# An antibody Fv against the PTS EIIB domain of Shigella dysenteriae

The target is the PTS EIIB type-1 domain of the PTS system N-acetylmuramic acid-specific EIIBC component from Shigella dysenteriae serotype 1.

Target sequence: MAKEISSELLNTILTRVGGPGNIASCGNCMTRLRLGVHDSSLVDPNIKTLEGVKGVILTSDQVQVVFGPGKAHRATKAMSELLGEAPVQ

Starting Fv, with heavy (H:) and light (L:) chains each numbered sequentially: VH: QVQLVQSGAEVKKPGSSVKVSCKASGGRIYLAKVHWVRQAPGQGLEWMGGIYPLYGKLDYNQRFKGRVTITADESTSTAYMELSSLRSEDTAVYYCARGQIRSYPDKGMVYWGQGTLVTVSS VL: DIVMTQTPLSLSVTPGQPASISCRSSQSLVDSKGYTYLHWYLQKPGQSPQLLIYFVSNRASGVPDRFSGSGSGTDFTLKISRVEAEDVGVYYCMQNLQLPPTFGQGTKLEIK

Predicted starting complex, target first:
């Protein structure tokens, strides 16, 4: 059965990337949720592996969560809706 | 548009407790810090404490010596502040205020409730 | 606690004239990234406080451009270029660099 993108998973991702305020951009590629961050020093380098997450890639200004095809787009949509109080640039 | 709606005015006796609610409409409280600030009649603003529900983080102003308890309920988008062992000096308007979900860095108290007058008299 | 001191505590201004309010903090409000955690609030009579200026000089949404903020380190100023009747109320500076967040005593602005 396909695993849905839960709010608990999204909240956990947010805590690991320094909170919603640290998110500069939210997008995806085919397999990854891509989160730009304002301050990379707030990113927890020890990110727990959660069910449905195939990996996490950390760069100097991004956190990329590997979901695989299809799920990356749904995760991005869910995250954008969760953050949607302010327009996403 | 985020609105914070607080519970109504209360009249309390010394030694009792009061619990003020703060409900967010048009937004969530879970992803933002919620603060409680009070204002005694004719006086300035005093921060009492706050909660960041995403992190489960609670911070209290030590000036209240453990009389303040702050909670949040995500399912109802409502934060609560309870002040115990009330004294006449606790007569004040009590405000909730919420930060922005996306703010770097944190600019503090952005959205404010209408205030709740709590009168403590025998 | 960081102490915030405002001057003057009361200000009476003829409509159309400028106003200036000073705020001084007991220690620097600048973090390691260079952000300065000084904000200004206006409380109009009978209303809740509203955010006016954040991070020294940025106007909050809907705040007219006659309001401006400046300062650095420990000394900050809020200016109103031409005071209007709707500007009456109490102005507070606030810091949130350190817990607890603290407010100045407030400056009451009145129209002459």
């Amino acid at each position: 059965m396909a695993k849905e993108i839960s709010s608990e998973l999204l909240n956990t991702i947010l805590t690991r990337v320094g909170g919603p305020g640290n998110i500069a951009s939210c997008g995806n590629c085919m397999t990854r949720l891509r989160l730009g961050v304002h301050d990379s020093s707030l990113v927890d380098p020890n990110i727990k592996t959660l069910e449905g997450v195939k990996g996490v890639i950390l760069t100097s200004d991004q956190v990329q969560v590997v979901f695989g095809p299809g799920k990356a787009h749904r995760a991005t949509k869910a995250m954008s809706e969760l953050l949607g109080e302010a327009p996403v640039q | 548009q985020v609105q914070l709606v607080q519970s109504g005015a209360e009249v309390k006796k010394p030694g009792s407790s009061v619990k003020v609610s703060c409900k967010a409409s048009g937004g969530r409280i879970y992803l933002a810090k919620v603060h409680w600030v009070r204002q005694a009649p004719g006086q300035g603003l005093e921060w009492m404490g706050g909660i960041y529900p995403l992190y489960g983080k609670l911070d209290y102003n030590q000036r209240f010596k453990g009389r303040v308890t702050i909670t949040a309920d995500e399912s109802t988008s409502t934060a609560y502040m309870e002040l115990s062992s009330l004294r006449s000096e606790d007569t004040a308007v009590y405000y909730c205020a919420r930060g922005q979900i996306r703010s770097y860095p944190d600019k503090g108290m952005v959205y404010w409730g209408q205030g709740t007058l709590v009168t403590v008299s025998s | 606690d960081i102490v915030m001191t405002q001057t003057p505590l009361s200000l009476s201004v003829t409509p159309g004239q400028p106003a200036s309010i000073s705020c001084r903090s007991s220690q620097s409000l600048v973090d390691s990234k260079g952000y300065t955690y000084l904000h200004w609030y206006l409380q109009k009579p009978g209303q809740s406080p509203q955010l006016l200026i954040y991070f020294v000089s940025n106007r909050a949404s809907g705040v007219p451009d006659r309001f401006s903020g400046s300062g650095s380190g420990t000394d900050f100023t809020l200016k109103i270029s031409r005071v209007e009747a709707e500007d009456v109320g109490v102005y507070y500076c606030m810091q949130n660099l350190q817990l607890p967040p603290t407010f100045g005593q407030g400056t009451k602005l009145e129209i002459k």

All structures here are computed rather than measured, so every effect on binding is a prediction.

## CDR-H2 and the light-chain loops

What happens when H:Y55F, L:V30L and L:N96H are made together?

The modelled interaction gets stronger, and this candidate becomes the baseline. In CDR-H2, H:Y55 lies against target T15 and G19 and hydrogen-bonds to the G19 backbone. Phenylalanine gives up that bond but keeps the packing and extends it to target G18, which suggests that a plain aromatic ring suits this glycine-rich surface. Neither light-chain position makes lasting contact with the target, before or after, but the gain cannot be assigned to any one change.

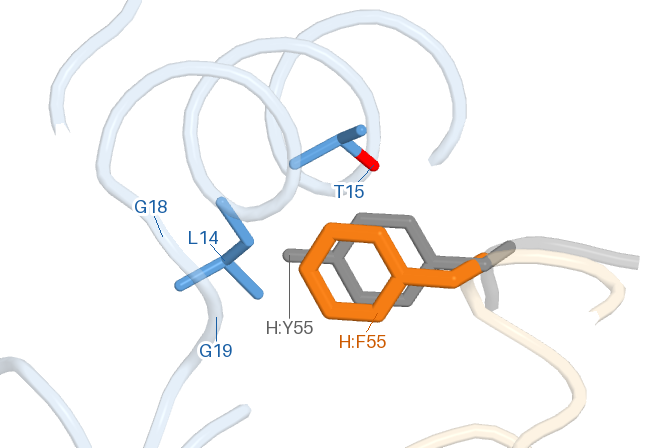
H:Y55F beside target L14, T15, G18 and G19, with the old side chain in gray, the new one in orange and target residues in blue. Each close-up shows one of several predicted models, with close polar atoms joined by dashes; a bond that most other predictions lack is treated as absent in the text.

Does L:A60F, in CDR-L2, make a difference?

The modelled interaction is about as strong as before, so the baseline stays. Neither alanine nor the much larger phenylalanine settles against the target. Elsewhere, H:R102 picks up contact with target P87 and H:Y104 with target V88, without a clear benefit.

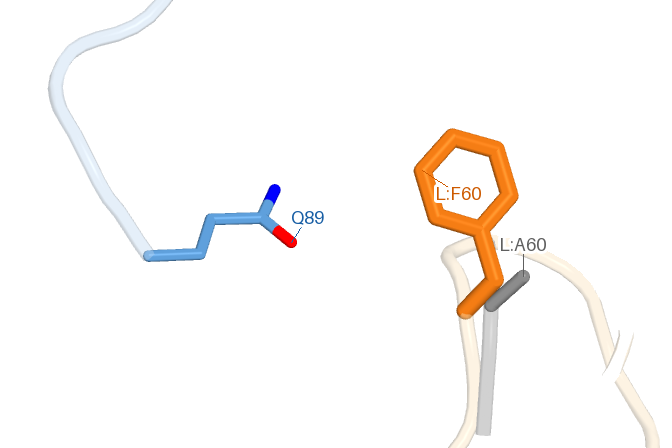
L:A60F, shown with target Q89.

## The heavy-chain loops and their surroundings

How do H:R28S, H:Y104T and H:K107H fare as a group?

They weaken the modelled interaction and are not kept. In CDR-H3, the H:Y104 ring rests on target H38 and D39, whereas the shorter threonine bonds to the backbone of target G21 instead. H:K107 only grazes target Q89, and its replacement lies against target V88. Position H:28 skims target E85 with either side chain.

The backbone hydrogen bond between H:I101 and target G21 also disappears, as does the salt bridge between L:K33 and target D39. Removing the ring may unsettle this region, though the other changes could contribute.

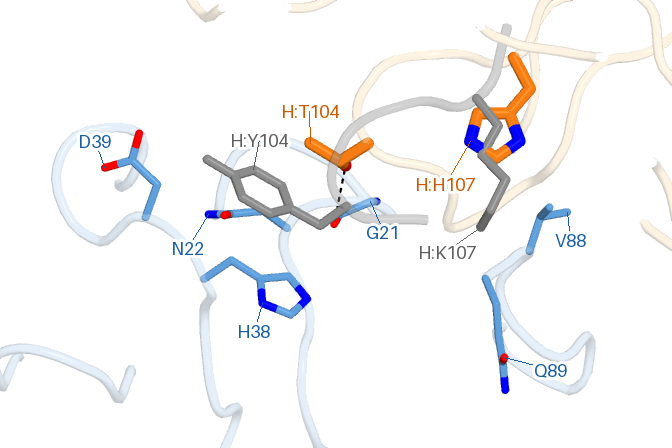
H:Y104T and H:K107H, with target G21, H38, D39, V88 and Q89.

What does L:P101A do in CDR-L3?

It makes the modelled interaction slightly stronger and joins the baseline. Neither residue holds a contact with the target, so the contacts do not explain the gain. Replacing proline relaxes a backbone constraint, which might help indirectly.

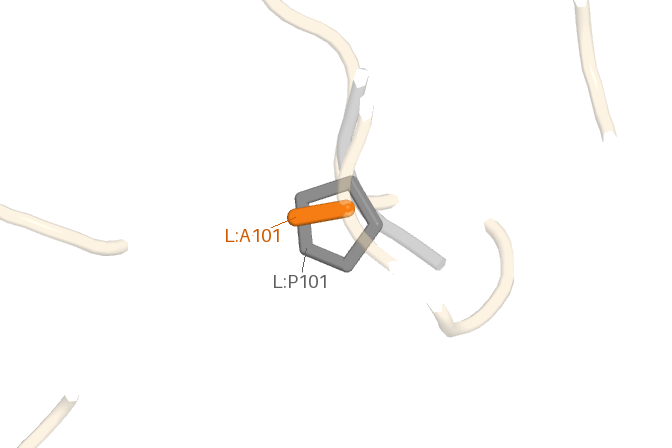
L:P101A, with no target residue near enough to be drawn.

How does L:A60F behave with L:P101A in place?

The modelled interaction is again essentially unchanged, and alanine stays at L:60. The position still does not engage the target. New packing of H:R28 on target L82, and of H:R102 on target I23 and E85, brings no evident advantage.

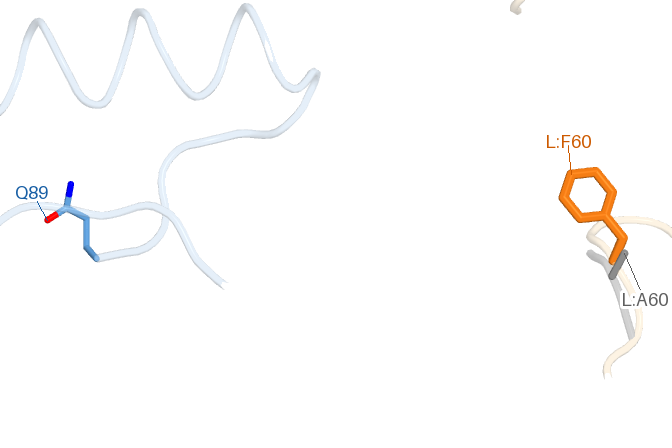
L:A60F and target Q89.

What comes of combining H:L54H, H:R98Y and H:Y104Q?

The modelled interaction becomes far weaker, and the candidate is set aside. In the baseline, H:L54 nestles against target N11, L14 and P20, H:R98 forms a salt bridge with target E85, and H:Y104 covers target H38 and D39. The altered Fv cannot be placed reliably on the target, so its contacts are unknown. Giving up an aliphatic side chain, a charge pair and a ring at these separate sites is plausibly too much at once.

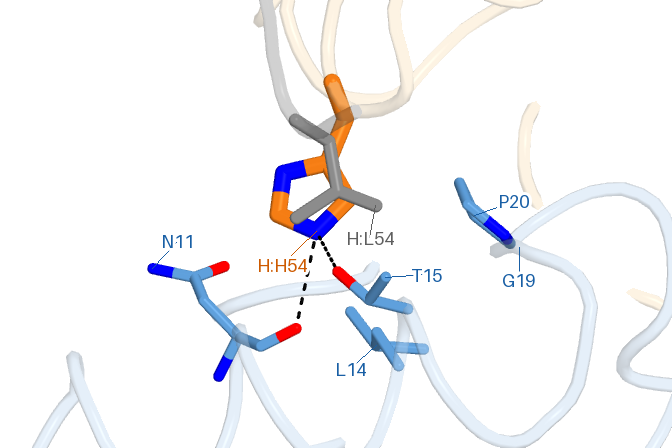
H:L54H, with target N11, L14, T15, G19 and P20.

And H:Y104F on its own?

The strength of the modelled interaction hardly moves, so the baseline keeps tyrosine. Phenylalanine preserves the packing on target H38 and D39 and also reaches target G21. Among other shifts, H:R102 gains a backbone hydrogen bond with target V88, while H:F55 loses touch with target G18. The hydroxyl at H:104 appears dispensable when the ring remains.

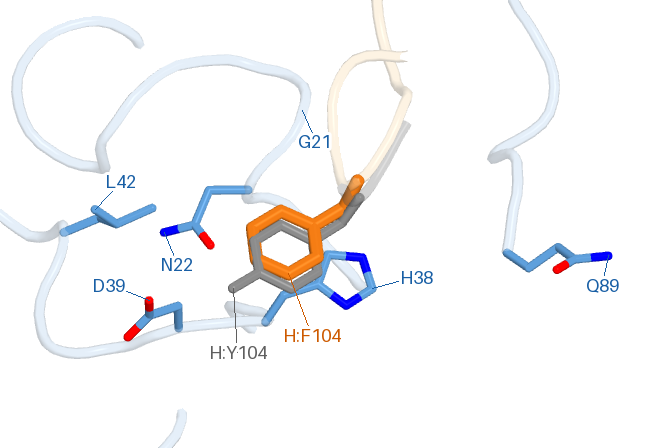
H:Y104F among target G21, N22, H38, D39, L42 and Q89.

What is the effect of H:P53Q in CDR-H2?

A stronger modelled interaction results, and the change is carried forward. Neither proline nor glutamine stays in contact with the target, but other residues adjust. H:Y30 gains a hydrogen bond to target N11, H:Y104 gains one to target D39, and H:R28 settles on target L82, while H:L31 and H:L54 lose their packing on target L14. Removing the proline may let the loops sit in a way that favors these polar contacts.

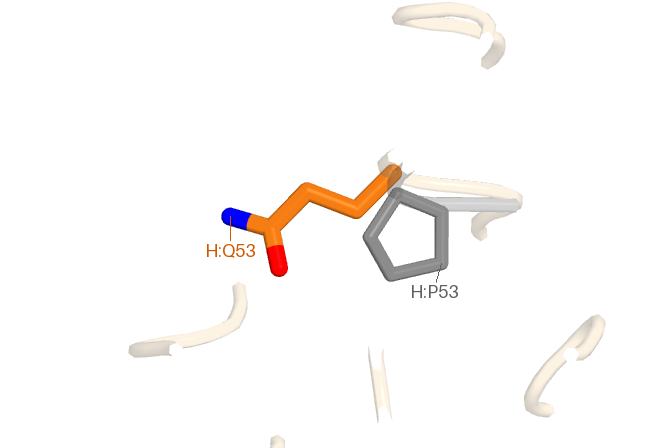
H:P53Q, with no target residue close enough to show.

Where does H:R98N lead?

It leads to a weaker modelled interaction, so arginine is retained. The long, positively charged H:R98 pairs with target E85, whereas the short, neutral asparagine finds no steady partner on the target. Loss of the salt bridge is the likely cause, and new packing of H:L31 on target P20 and H:L54 on target L14 does not make up for it.

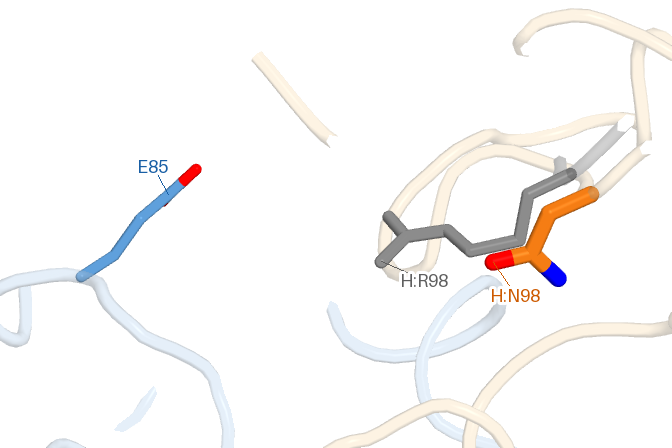
H:R98N, shown with target E85.

## CDR-H1 and the rest of the binding surface

How does the design respond to H:Y30R?

Its modelled interaction weakens, and the baseline is unchanged. H:Y30 both lies against target N11 and hydrogen-bonds to it, while arginine only brushes that residue. A rigid ring with a polar tip seems to suit this neutral amide on the target's helix better than a flexible, charged chain does.

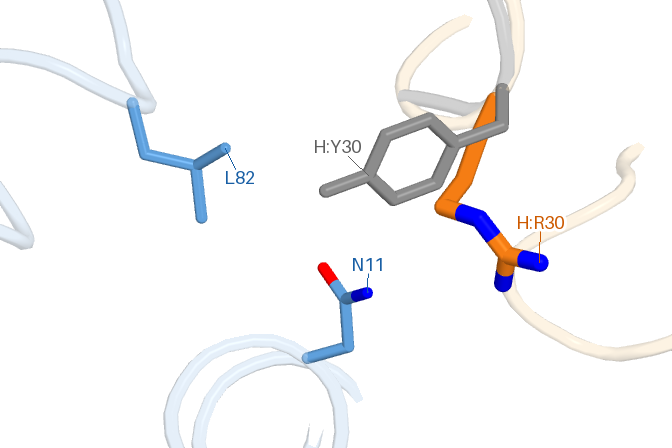
H:Y30R, with target N11 and L82.

What about H:L31F, H:I101N and L:Y54I together?

The modelled interaction is much weaker, and none of the three is adopted. At H:31, phenylalanine keeps leucine's contact with target L82 and adds target L14 and P20. However, H:I101 packs against target P20 and E85 and shares a backbone hydrogen bond with target G21, and asparagine leaves only glancing contacts. The framework residue L:Y54 touches target Q89 and bonds to its backbone, while isoleucine does neither. These losses probably outweigh the added packing, although no change is tested alone.

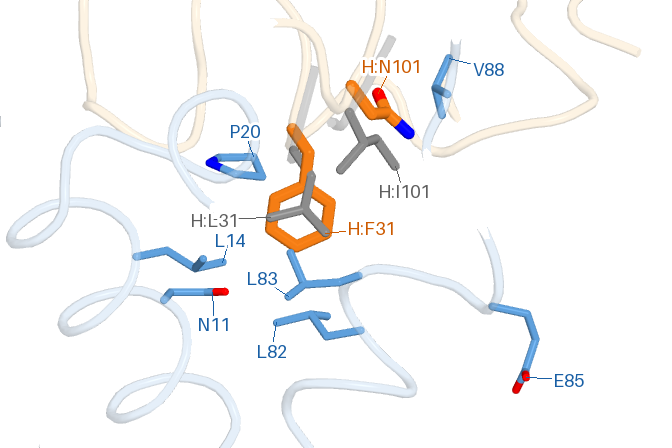
H:L31F and H:I101N, with target residues including L14, P20, L82, E85 and V88.

Does H:R28F shift the balance?

Yes, toward a weaker modelled interaction, so H:R28 stays. Both side chains lean on target L82, and that local contact does not explain the result. Farther away, H:Y104 loses its hydrogen bond to target D39, while new contacts form with target E85, V88 and Q89. The Fv may be sitting a little differently, but the cause is uncertain.

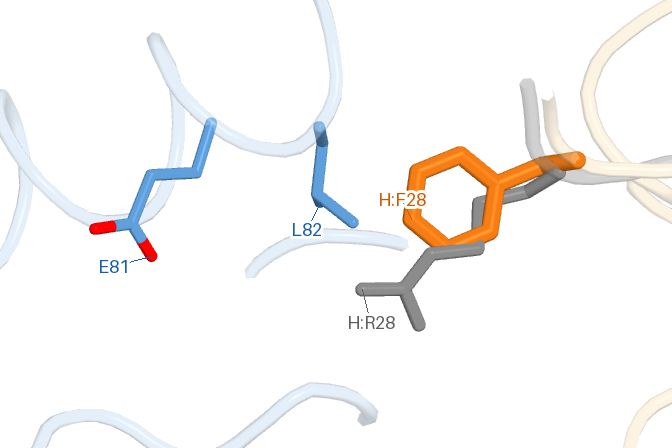
H:R28F beside target E81 and L82.

## CDR-H3 and CDR-H2 against the target's loops

What follows from H:K107A?

The modelled interaction loses strength, and the change is dropped. In this baseline, H:K107 hydrogen-bonds to the backbone of target V88, near the C-terminus. Alanine has neither lysine's reach nor its side-chain amine and makes no lasting target contact. That probably accounts for the decline, despite new hydrogen bonds from H:R28 to target E81 and from H:Y104 to target Q89.

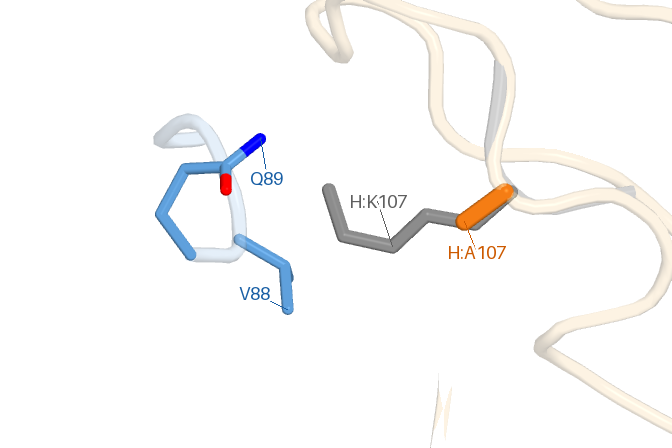
H:K107A, with target V88 and Q89.

How does H:F55G compare with the baseline?

It gives a weaker modelled interaction, so phenylalanine remains. The ring spans target T15, G18 and G19, and glycine loses that packing. Since both tyrosine and phenylalanine reach this patch, the binder apparently needs to supply the bulk that the target's glycines lack.

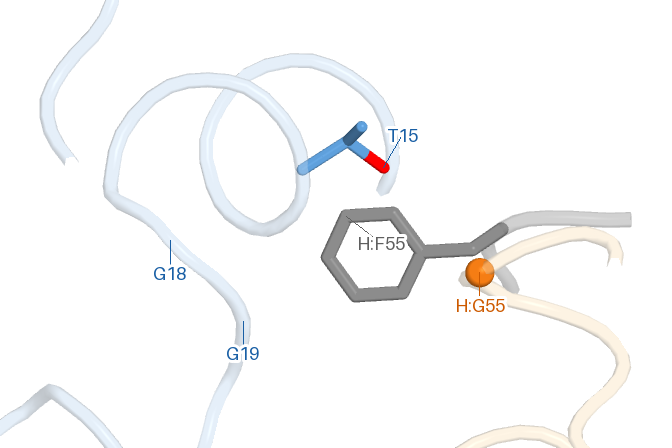
H:F55G, with target T15, G18 and G19.

## The whole interface

Which design comes out best?

It is the one carrying H:P53Q, H:Y55F, L:V30L, L:N96H and L:P101A. Its modelled interaction is far stronger than that of the starting design, and its interface is predicted with confidence.

Its sequence: VH: QVQLVQSGAEVKKPGSSVKVSCKASGGRIYLAKVHWVRQAPGQGLEWMGGIYQLFGKLDYNQRFKGRVTITADESTSTAYMELSSLRSEDTAVYYCARGQIRSYPDKGMVYWGQGTLVTVSS VL: DIVMTQTPLSLSVTPGQPASISCRSSQSLLDSKGYTYLHWYLQKPGQSPQLLIYFVSNRASGVPDRFSGSGSGTDFTLKISRVEAEDVGVYYCMQHLQLPATFGQGTKLEIK

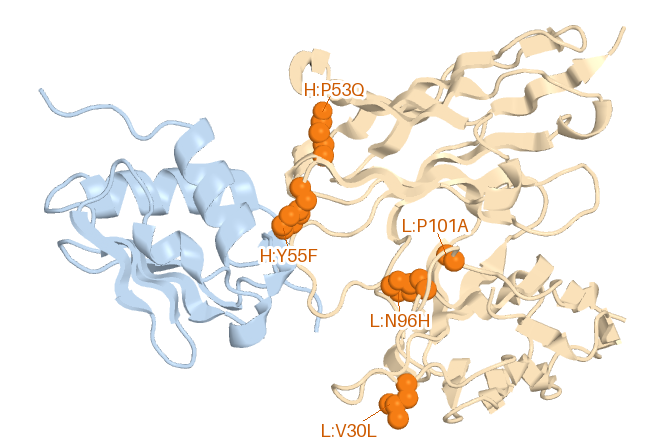
The final complex, with the target in pale blue, the binder in pale orange and side chains that differ from the start as orange spheres.

What does this target want from a binder?

Around target N11 to P20, the predictions favor a ring that can hydrogen-bond at H:30 and an aromatic ring at H:55. They favor arginine at H:98 opposite target E85, lysine at H:107 to reach the backbone of target V88, and arginine over phenylalanine at H:28. Tyrosine and phenylalanine serve about equally at H:104, against target H38 and D39.

Aliphatic side chains at H:31, H:54 and H:101 and tyrosine at L:54 also look worth keeping, though that evidence comes from grouped changes. H:R102 bonds to the backbone of target I23 and A24, and L:K33 pairs with target D39, but no alternatives are tried at either position.

Away from direct contact, the predictions favor glutamine over proline at H:53 and, slightly, alanine over proline at L:101, while extra bulk at L:60 adds nothing clear. They argue against shortening the side chains that reach target E85, V88 and the glycine-rich loop, even when new contacts appear elsewhere.